The target was a YcnI-like domain-containing protein from Oxalobacteraceae, possibly a single domain of it. Its site combined strand residues with neighbouring proline-containing loops.

Target sequence: MKAYWIAALFAAPLAHAHITVAPASAPAGAYQTLVFKVGHGCDGSATTGITVSLPDGVTAKPMPKPGWTINLVDGKLAAPLRMHGKTITSAVREITWRGGPLPDAYYDEFTLQARLPDAPGRYVFKVGQQCEKGRVDWADDAASKTPAPVLEVTPAGMSMPMHHH

Starting 70-residue minibinder: PPSPEERYFYREYTRLYFRFKRARARRDSRELRATYREFERLFRRFAGQRHLRPYERRMRRTYRETMAAQ

Predicted starting complex, target first:
């Protein structure tokens, strides 16, 4: 009895080559850990910098990372936010980790804790990837070869938006 | 606490958001447009309440990005 094997030759896409964010969705108003996943350098070159640009309405703090120096860029918010009983008009807008290097063959993660906005919707976290040679900007729409990570902020159900006093 | 009118806004926004999300999952462009028209009606009703404008701006961006990907 001969068993016929259908050998499916898949050209497996290297979809994990994109920088992505986890989780893919989270509730409005939550404090949420966001993990930016980096699986490759720039055309084989090691990663030396990761810059996350926070979309309007998001505030965040980066998690310290051994071997990496963190720089923060403050800027104006498009709309004032209520945070811990205060109204703020500026906050961290960019978070950069510099160091490593992260060799192309290795995987690593860059973590921040975000305060998610009250308004549900899609939130784009543009990522600049600096390598020893070259850079990649993960800043485009989903059809691009270099799409930005996206977080879906979902309604908090019957819960009311929190007031931050 | 939120006023009864504000509670109505949040409830309607939530209902429309999940309707929109289901239509997006089905790639139903007609339903996406119909749902967004309902969002626009809701936003017009609450146009005088400045603290709700971020909801309109975010949903408008979400709609544009969704329709560009259809």
């Amino acid at each position: 009895m001969k068993a016929y094997w259908i050998a499916a030759l898949f050209a497996a896409p290297l979809a994990h080559a994109h920088i992505t964010v986890a989780p893919a969705s989270a509730p409005a108003g939550a404090y949420q850990t966001l993990v930016f996943k980096v699986g490759h350098g720039c055309d084989g070159s090691a990663t030396t910098g990761i810059t996350v640009s926070l979309p309007d309405g998001v505030t965040a703090k980066p998690m310290p990372k051994p071997g990496w120096t963190i720089n923060l860029v403050d800027g104006k918010l498009a709309a004032p936010l209520r945070m811990h009983g205060k109204t703020i008009t500026s906050a961290v807008r960019e978070i950069t980790w510099r160091g490593g290097p992260l060799p192309d063959a290795y995987y690593d993660e860059f973590t921040l804790q975000a305060r998610l906005p009250d308004a549900p919707g899609r939130y784009v976290f543009k990522v600049g990837q600096q390598c020893e040679k070259g850079r990649v900007d993960w800043a485009d729409d989903a059809a691009s070869k270099t799409p930005a990570p996206v977080l879906e902020v979902t309604p908090a159900g019957m819960s009311m938006p929190m007031h931050h006093h | 606490p939120p006023s009864p009118e504000e509670r109505y806004f949040y409830r309607e926004y939530t209902r429309l958001y999940f309707r929109f999300k289901r239509a997006r999952a089905r790639r139903d462009s007609r339903e996406l447009r119909a749902t967004y028209r309902e969002f626009e009606r809701l936003f017009r009703r609450f146009a005088g309440q400045r603290h709700l404008r971020p909801y309109e701006r975010r949903m408008r961006r979400t709609y544009r990005e969704t329709m560009a990907a259809q």

Helix 1 of the binder lay against target Pro120, Glu152 and Pro155, while helix 3 followed the target from Asp118 to Tyr123. All structures and outcomes described here were model predictions, not experimental results. Each mutant was made from, and compared with, the incumbent, meaning the best design so far.

## Mutant 1

Arg7→Lys was combined with Arg58→Pro. Binder Arg7 had no stable contact, whereas Arg58 rested against target Ala119, Gly121 and Tyr123 and hydrogen-bonded to the Arg122 backbone. The pair was predicted to reduce affinity. No reliable pose emerged, but proline may have disrupted helix 3.

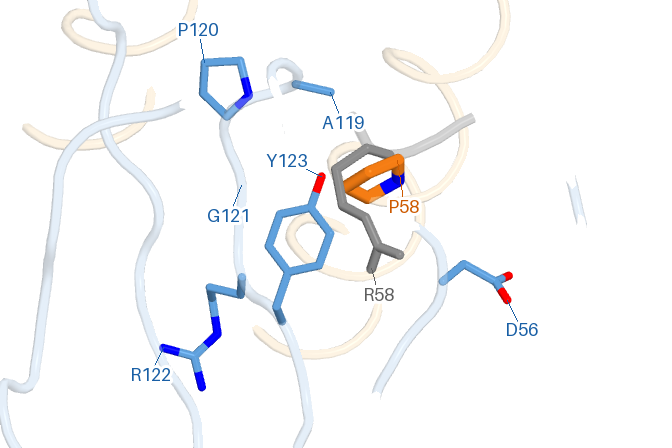
Arg58→Pro near target Ala119 and Tyr123, with the old side chain gray, the new one orange and target residues blue. The close-ups each come from a single predicted structure, whose polar contacts are dashed; only those that persist from model to model count as bonds in the text.

## Mutant 2

Arg7→His and Arg58→Asn replaced the same arginines, one free of the target and one lying against it. Modelled affinity was lower than the incumbent's. The binder could not be placed confidently; polar asparagine may have suited the surface around target Ala119 and Tyr123 poorly.

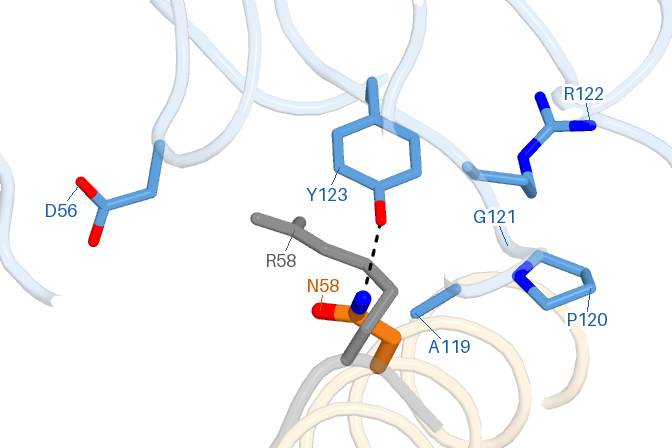
Arg58→Asn beside target Ala119, Gly121 and Tyr123.

## Mutant 3

Arg7→Tyr accompanied Pro54→Lys, which replaced a helix 3 proline that grazed target Ala119. The mutant was modelled as a far weaker binder. Without a dependable pose, contacts could not explain the loss.

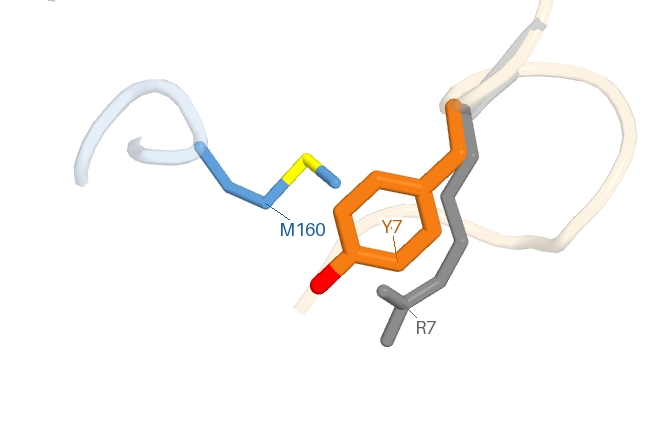
Arg7→Tyr near target Met160, overlaid on the incumbent's pose.

## Mutant 4

Arg7→Ser came with Thr14→Ser in helix 1, where only the threonine touched the target, at Pro155. Binding was predicted to be much looser. The pose was uncertain, and neither change could be singled out.

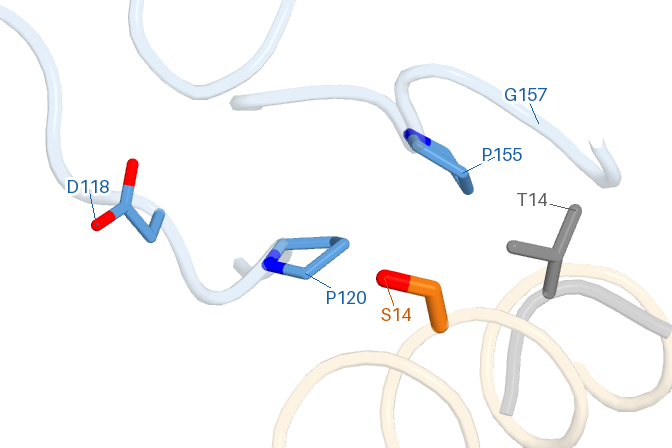
Thr14→Ser near target Pro120 and Pro155.

## Mutant 5

Glu65→Ala replaced the helix 3 salt-bridge partner of target Arg122, and Gln70→Leu altered the binder's non-contacting last residue. Modelling suggested a large loss of affinity. No trustworthy complex was obtained, so the cause could have been either change or their combination.

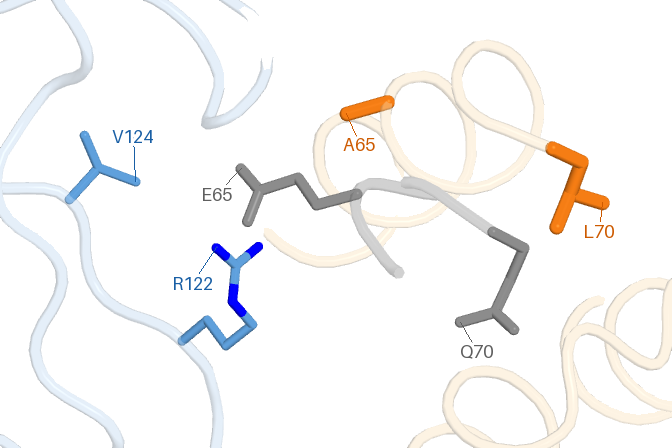
Glu65→Ala and Gln70→Leu with target Arg122 and Val124.

## Mutant 6

Pro2→Phe, at a loop position without stable contacts, joined Tyr17→His. Binder Tyr17 lay against target Pro120, Gly121 and Pro155 and hydrogen-bonded to Glu152 and the Val153 backbone. The changes sharply diminished predicted affinity. The pose was unresolved, but the shorter histidine probably could not span all these partners.

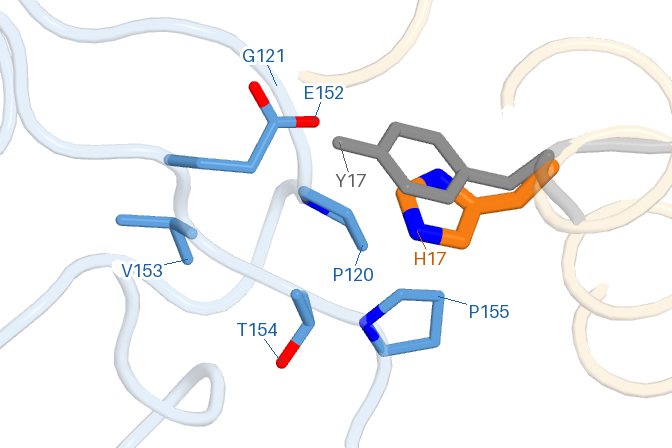
Tyr17→His among target Pro120, Glu152 and Pro155, overlaid on the incumbent's pose.

## Mutant 7

Tyr13→Ile was paired with Glu65→Gly. The tyrosine covered target Pro120 and hydrogen-bonded to its backbone, while the glutamate paired with target Arg122. The changes were predicted to reduce affinity greatly. No reliable pose resulted, though isoleucine's lack of a hydroxyl and glycine's tendency to loosen helices were plausible causes.

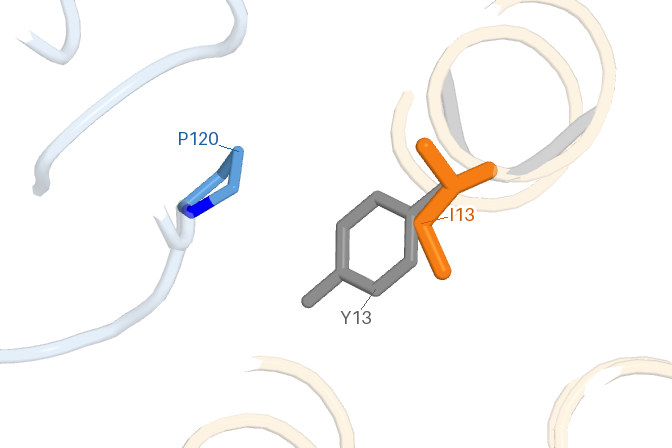
Tyr13→Ile beside target Pro120, overlaid on the incumbent's pose.

## Mutant 8

Arg7→Met altered a non-contacting position, and Arg58→Tyr the residue lying across target Ala119, Gly121 and Tyr123. Computed affinity was far below the incumbent's. Placement was again uncertain; a bulky, rigid ring may have fitted poorly where flexible arginine had lain.

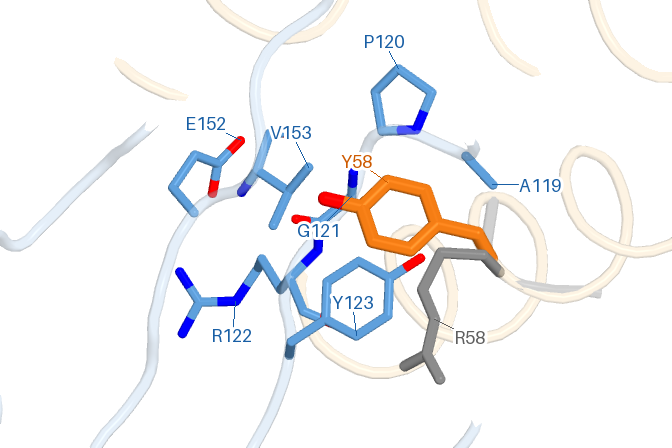
Arg58→Tyr near target Ala119, Arg122 and Tyr123, overlaid on the incumbent's pose.

## Mutant 9

His51→Asn and Arg58→Val both fell in helix 3. The histidine had no lasting contact, while the arginine supplied packing and a hydrogen bond to the target Arg122 backbone. The mutant was modelled as a far stronger binder and became the incumbent.

Binder Val58 kept the packing against target Ala119, Gly121 and Tyr123 without the hydrogen bond, and Asn51 remained unengaged. Binder Tyr10 gained contact with target Met160, and Thr62 lost contact with target Gly121. Compact, nonpolar valine plausibly suited this patch and removed a positive charge near target Arg122, although its effect was not isolated.

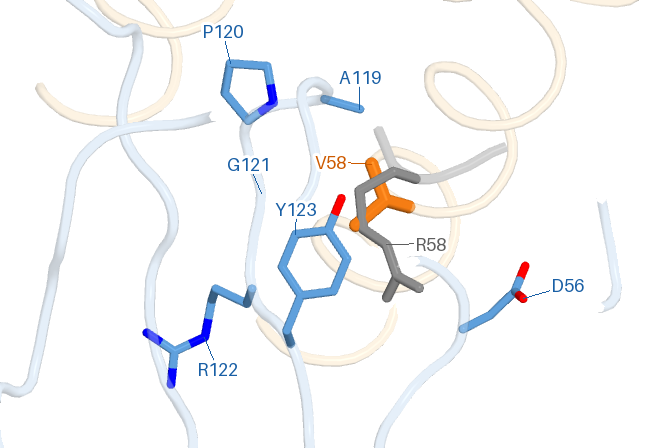
Arg58→Val beside target Ala119, Gly121 and Tyr123.

## Mutant 10

Tyr10→Arg replaced a ring touching target Met160 and Pro161, and Thr62→Tyr a residue that contacted target Arg122 and hydrogen-bonded to its backbone. Predicted binding was about the same, and the incumbent stayed.

Binder Arg10 made no stable contact, but Tyr62 reached target Gly121, Arg122 and Glu152, hydrogen-bonding to the last. Binder Lys21 replaced Arg24 as that glutamate's salt-bridge partner. Gains and losses may have cancelled.

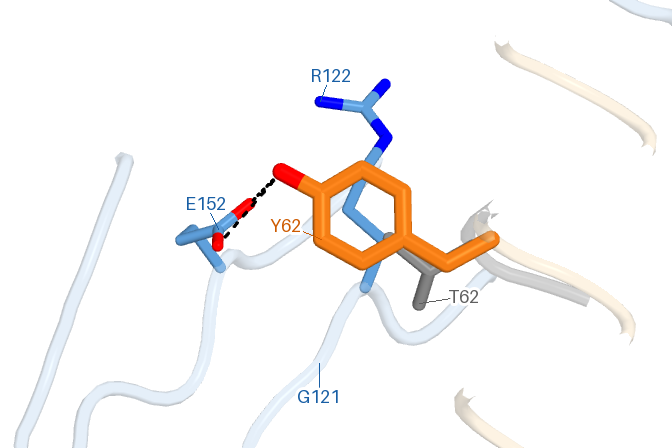
Thr62→Tyr with target Gly121, Arg122 and Glu152.

## Mutant 11

Phe18→Leu replaced a helix 1 ring resting on target Pro155, and Arg57→Tyr a helix 3 residue salt-bridged to target Asp56. Modelling suggested that the binder lost much of its affinity. Leu18 only brushed the target proline, and Tyr57 found no steady partner. The missing salt bridge probably contributed.

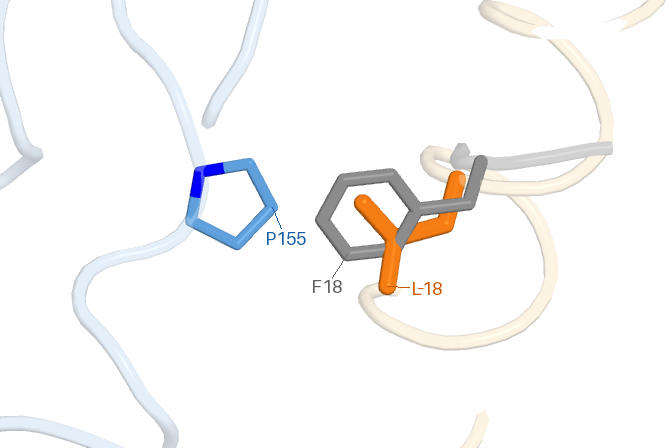
Phe18→Leu beside target Pro155.

## Mutant 12

Phe18→Ala removed the same ring, while Lys21→Thr shortened a residue that lightly touched target Glu152 and Thr154. The pair diminished predicted affinity. Binder Ala18 lost target Pro155, and Thr21 just reached target Glu152. The pose shifted, taking binder Tyr55 off target Pro120, perhaps because the smaller side chains supported helix 1 less well.

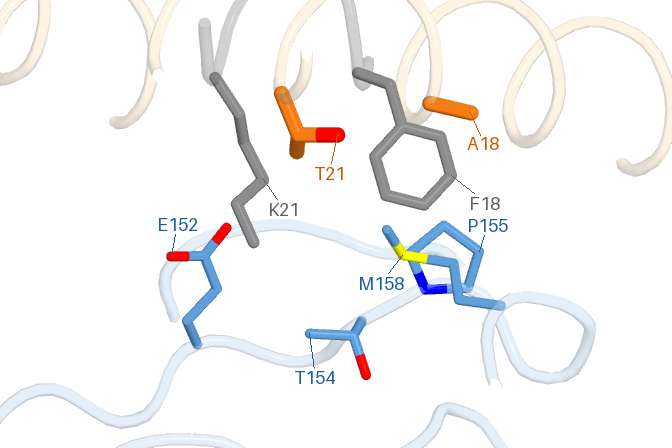
Lys21→Thr and Phe18→Ala near target Glu152, Thr154 and Pro155.

## Mutant 13

Phe18→Leu and Glu65→Ala changed the partners of target Pro155 and Arg122, respectively. Together they were predicted to enhance affinity, and both were carried forward. Binder Leu18 merely grazed the proline and Ala65 had no stable contact, so the contacts did not explain the gain.

Each change had appeared in a much poorer mutant. This cast suspicion on their earlier companions, Arg57→Tyr and Gln70→Leu, although the latter was tested on a different incumbent.

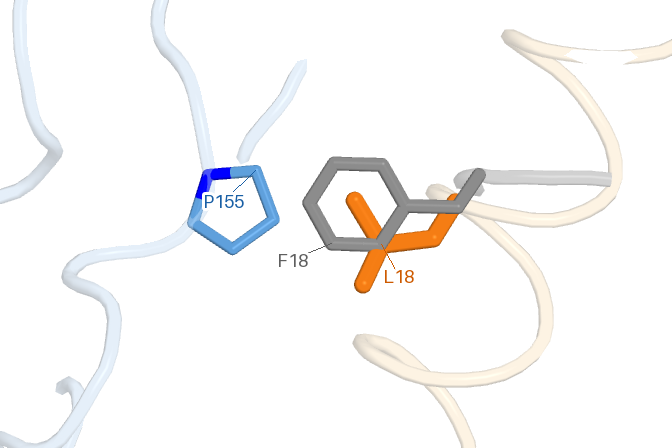
Phe18→Leu with target Pro155.

## Mutant 14

Thr14→Ser trimmed a side chain touching target Pro155, and Pro54→His replaced one skimming target Ala79 and Ala119. Modelled affinity was far lower than the new incumbent's. Binder Ser14 kept its contact, whereas His54 held none, suggesting that the proline was the costlier loss.

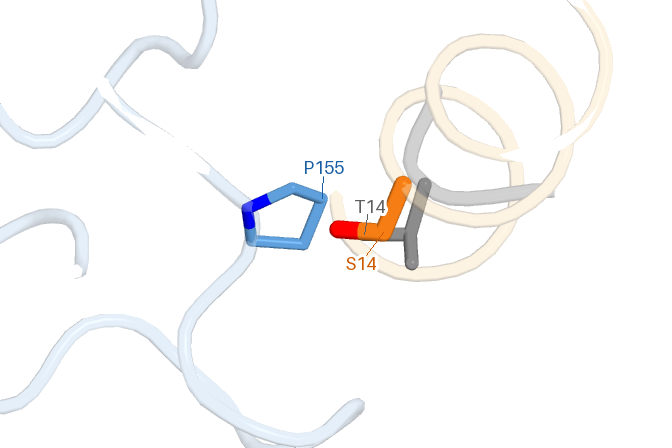
Thr14→Ser beside target Pro155.

## Mutant 15

Arg50→Pro, at a non-contacting helix 3 position, accompanied Pro54→His beside target Ala79 and Ala119. The mutant was modelled as a much weaker binder. Pro50 stayed unengaged, His54 brushed target Ala119, and binder Val58 lost target Gly121. Moving the proline may have altered how helix 3 sat.

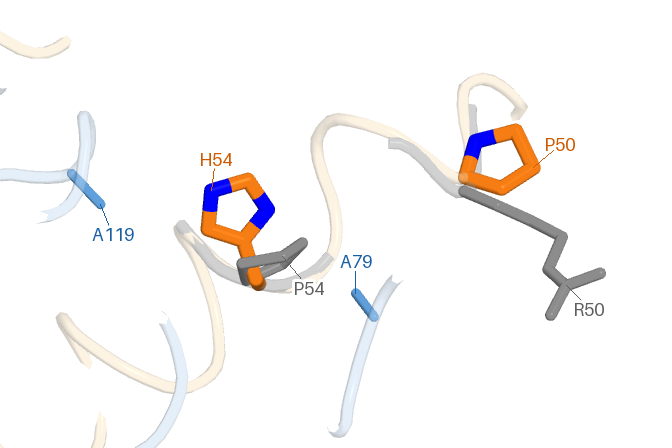
Pro54→His and Arg50→Pro with target Ala79 and Ala119.

## Mutant 16

Tyr10→Lys replaced a ring that by now only grazed target Met160, and Thr14→Ser again altered a partner of target Pro155. Predicted binding was essentially indistinguishable from that of the incumbent, which was retained. Binder Lys10 had no stable contact, and Ser14 still met the proline. Neither the ring nor threonine's methyl group appeared essential here.

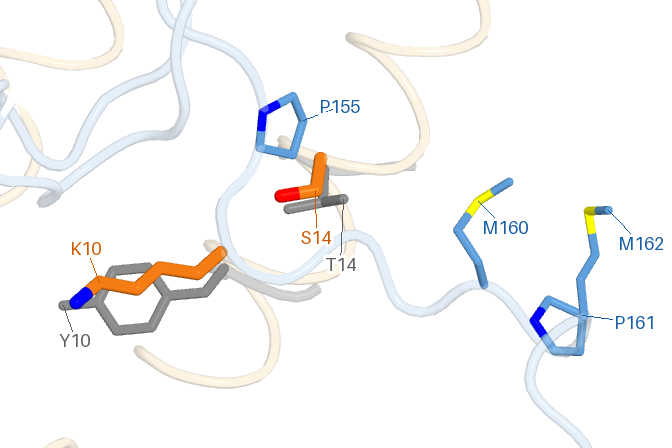
Thr14→Ser and Tyr10→Lys near target Pro155, Met160 and Pro161.

## Mutant 17

Leu18→Tyr and Pro54→His replaced residues making light contacts, the former with target Pro155 and the latter with target Ala79 and Ala119. Modelling suggested a steep loss of affinity.

Binder Tyr18 settled against target Pro155, and His54 contacted and hydrogen-bonded to target Asp118, but binder Val58 again lost target Gly121. Every mutant containing His54 fared far worse, suggesting that proline's effect on backbone shape mattered more than added contacts.

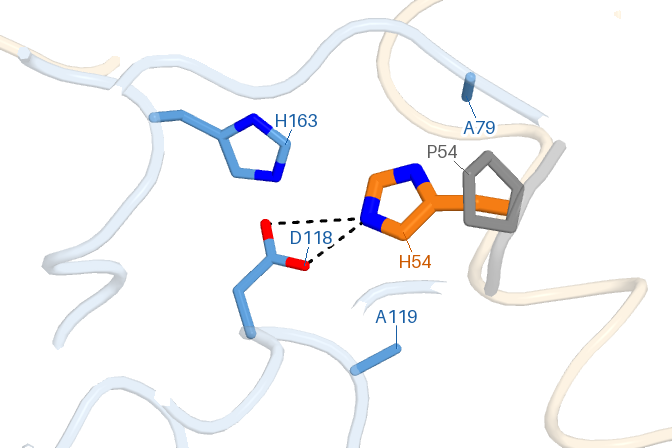
Pro54→His near target Ala79, Asp118 and Ala119.

## Final design

Mutant 13 was the best overall. It carried Phe18→Leu, His51→Asn, Arg58→Val and Glu65→Ala, and was predicted to bind far more strongly than the starting design.

Final sequence: PPSPEERYFYREYTRLYLRFKRARARRDSRELRATYREFERLFRRFAGQRNLRPYERVMRRTYRATMAAQ

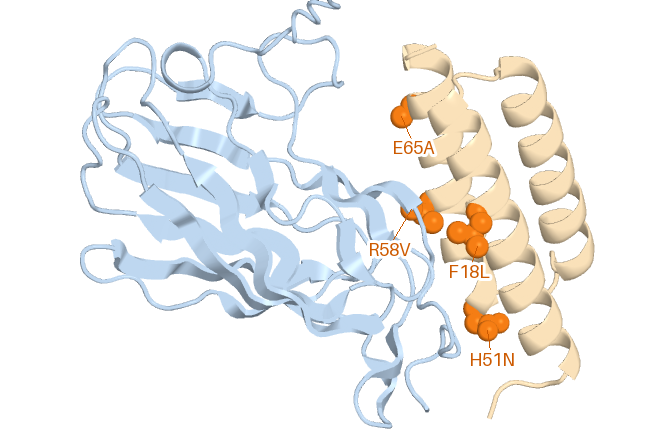
The final complex, with the target pale blue, the binder pale orange and side chains differing from the start as orange spheres.

## What the predictions favoured

The predictions favoured binder tyrosines gathered around target Pro120. Tyr13 hydrogen-bonded to its backbone, Tyr17 extended to target Glu152 and Pro155, and Tyr55, which was never varied, also covered target Asp118 and Ala119. At binder position 58, compact, nonpolar valine was favoured against target Ala119, Gly121 and Tyr123, with proline retained at position 54.

Facing target Pro155, the binder could accommodate threonine or serine at position 14 and leucine or phenylalanine at 18. Binder Thr62 hydrogen-bonded to the target Arg122 backbone, and Arg24 and Arg57 offered positive charges to target Glu152 and Asp56. The ring at binder position 10 and the acid at 65 appeared dispensable.

The predictions disfavoured binders that replaced Tyr13, Tyr17, Pro54 or Arg57, cut position 18 back to alanine, or placed proline, asparagine or tyrosine at 58. Because changes were always made in pairs, these preferences at individual positions remained inferences.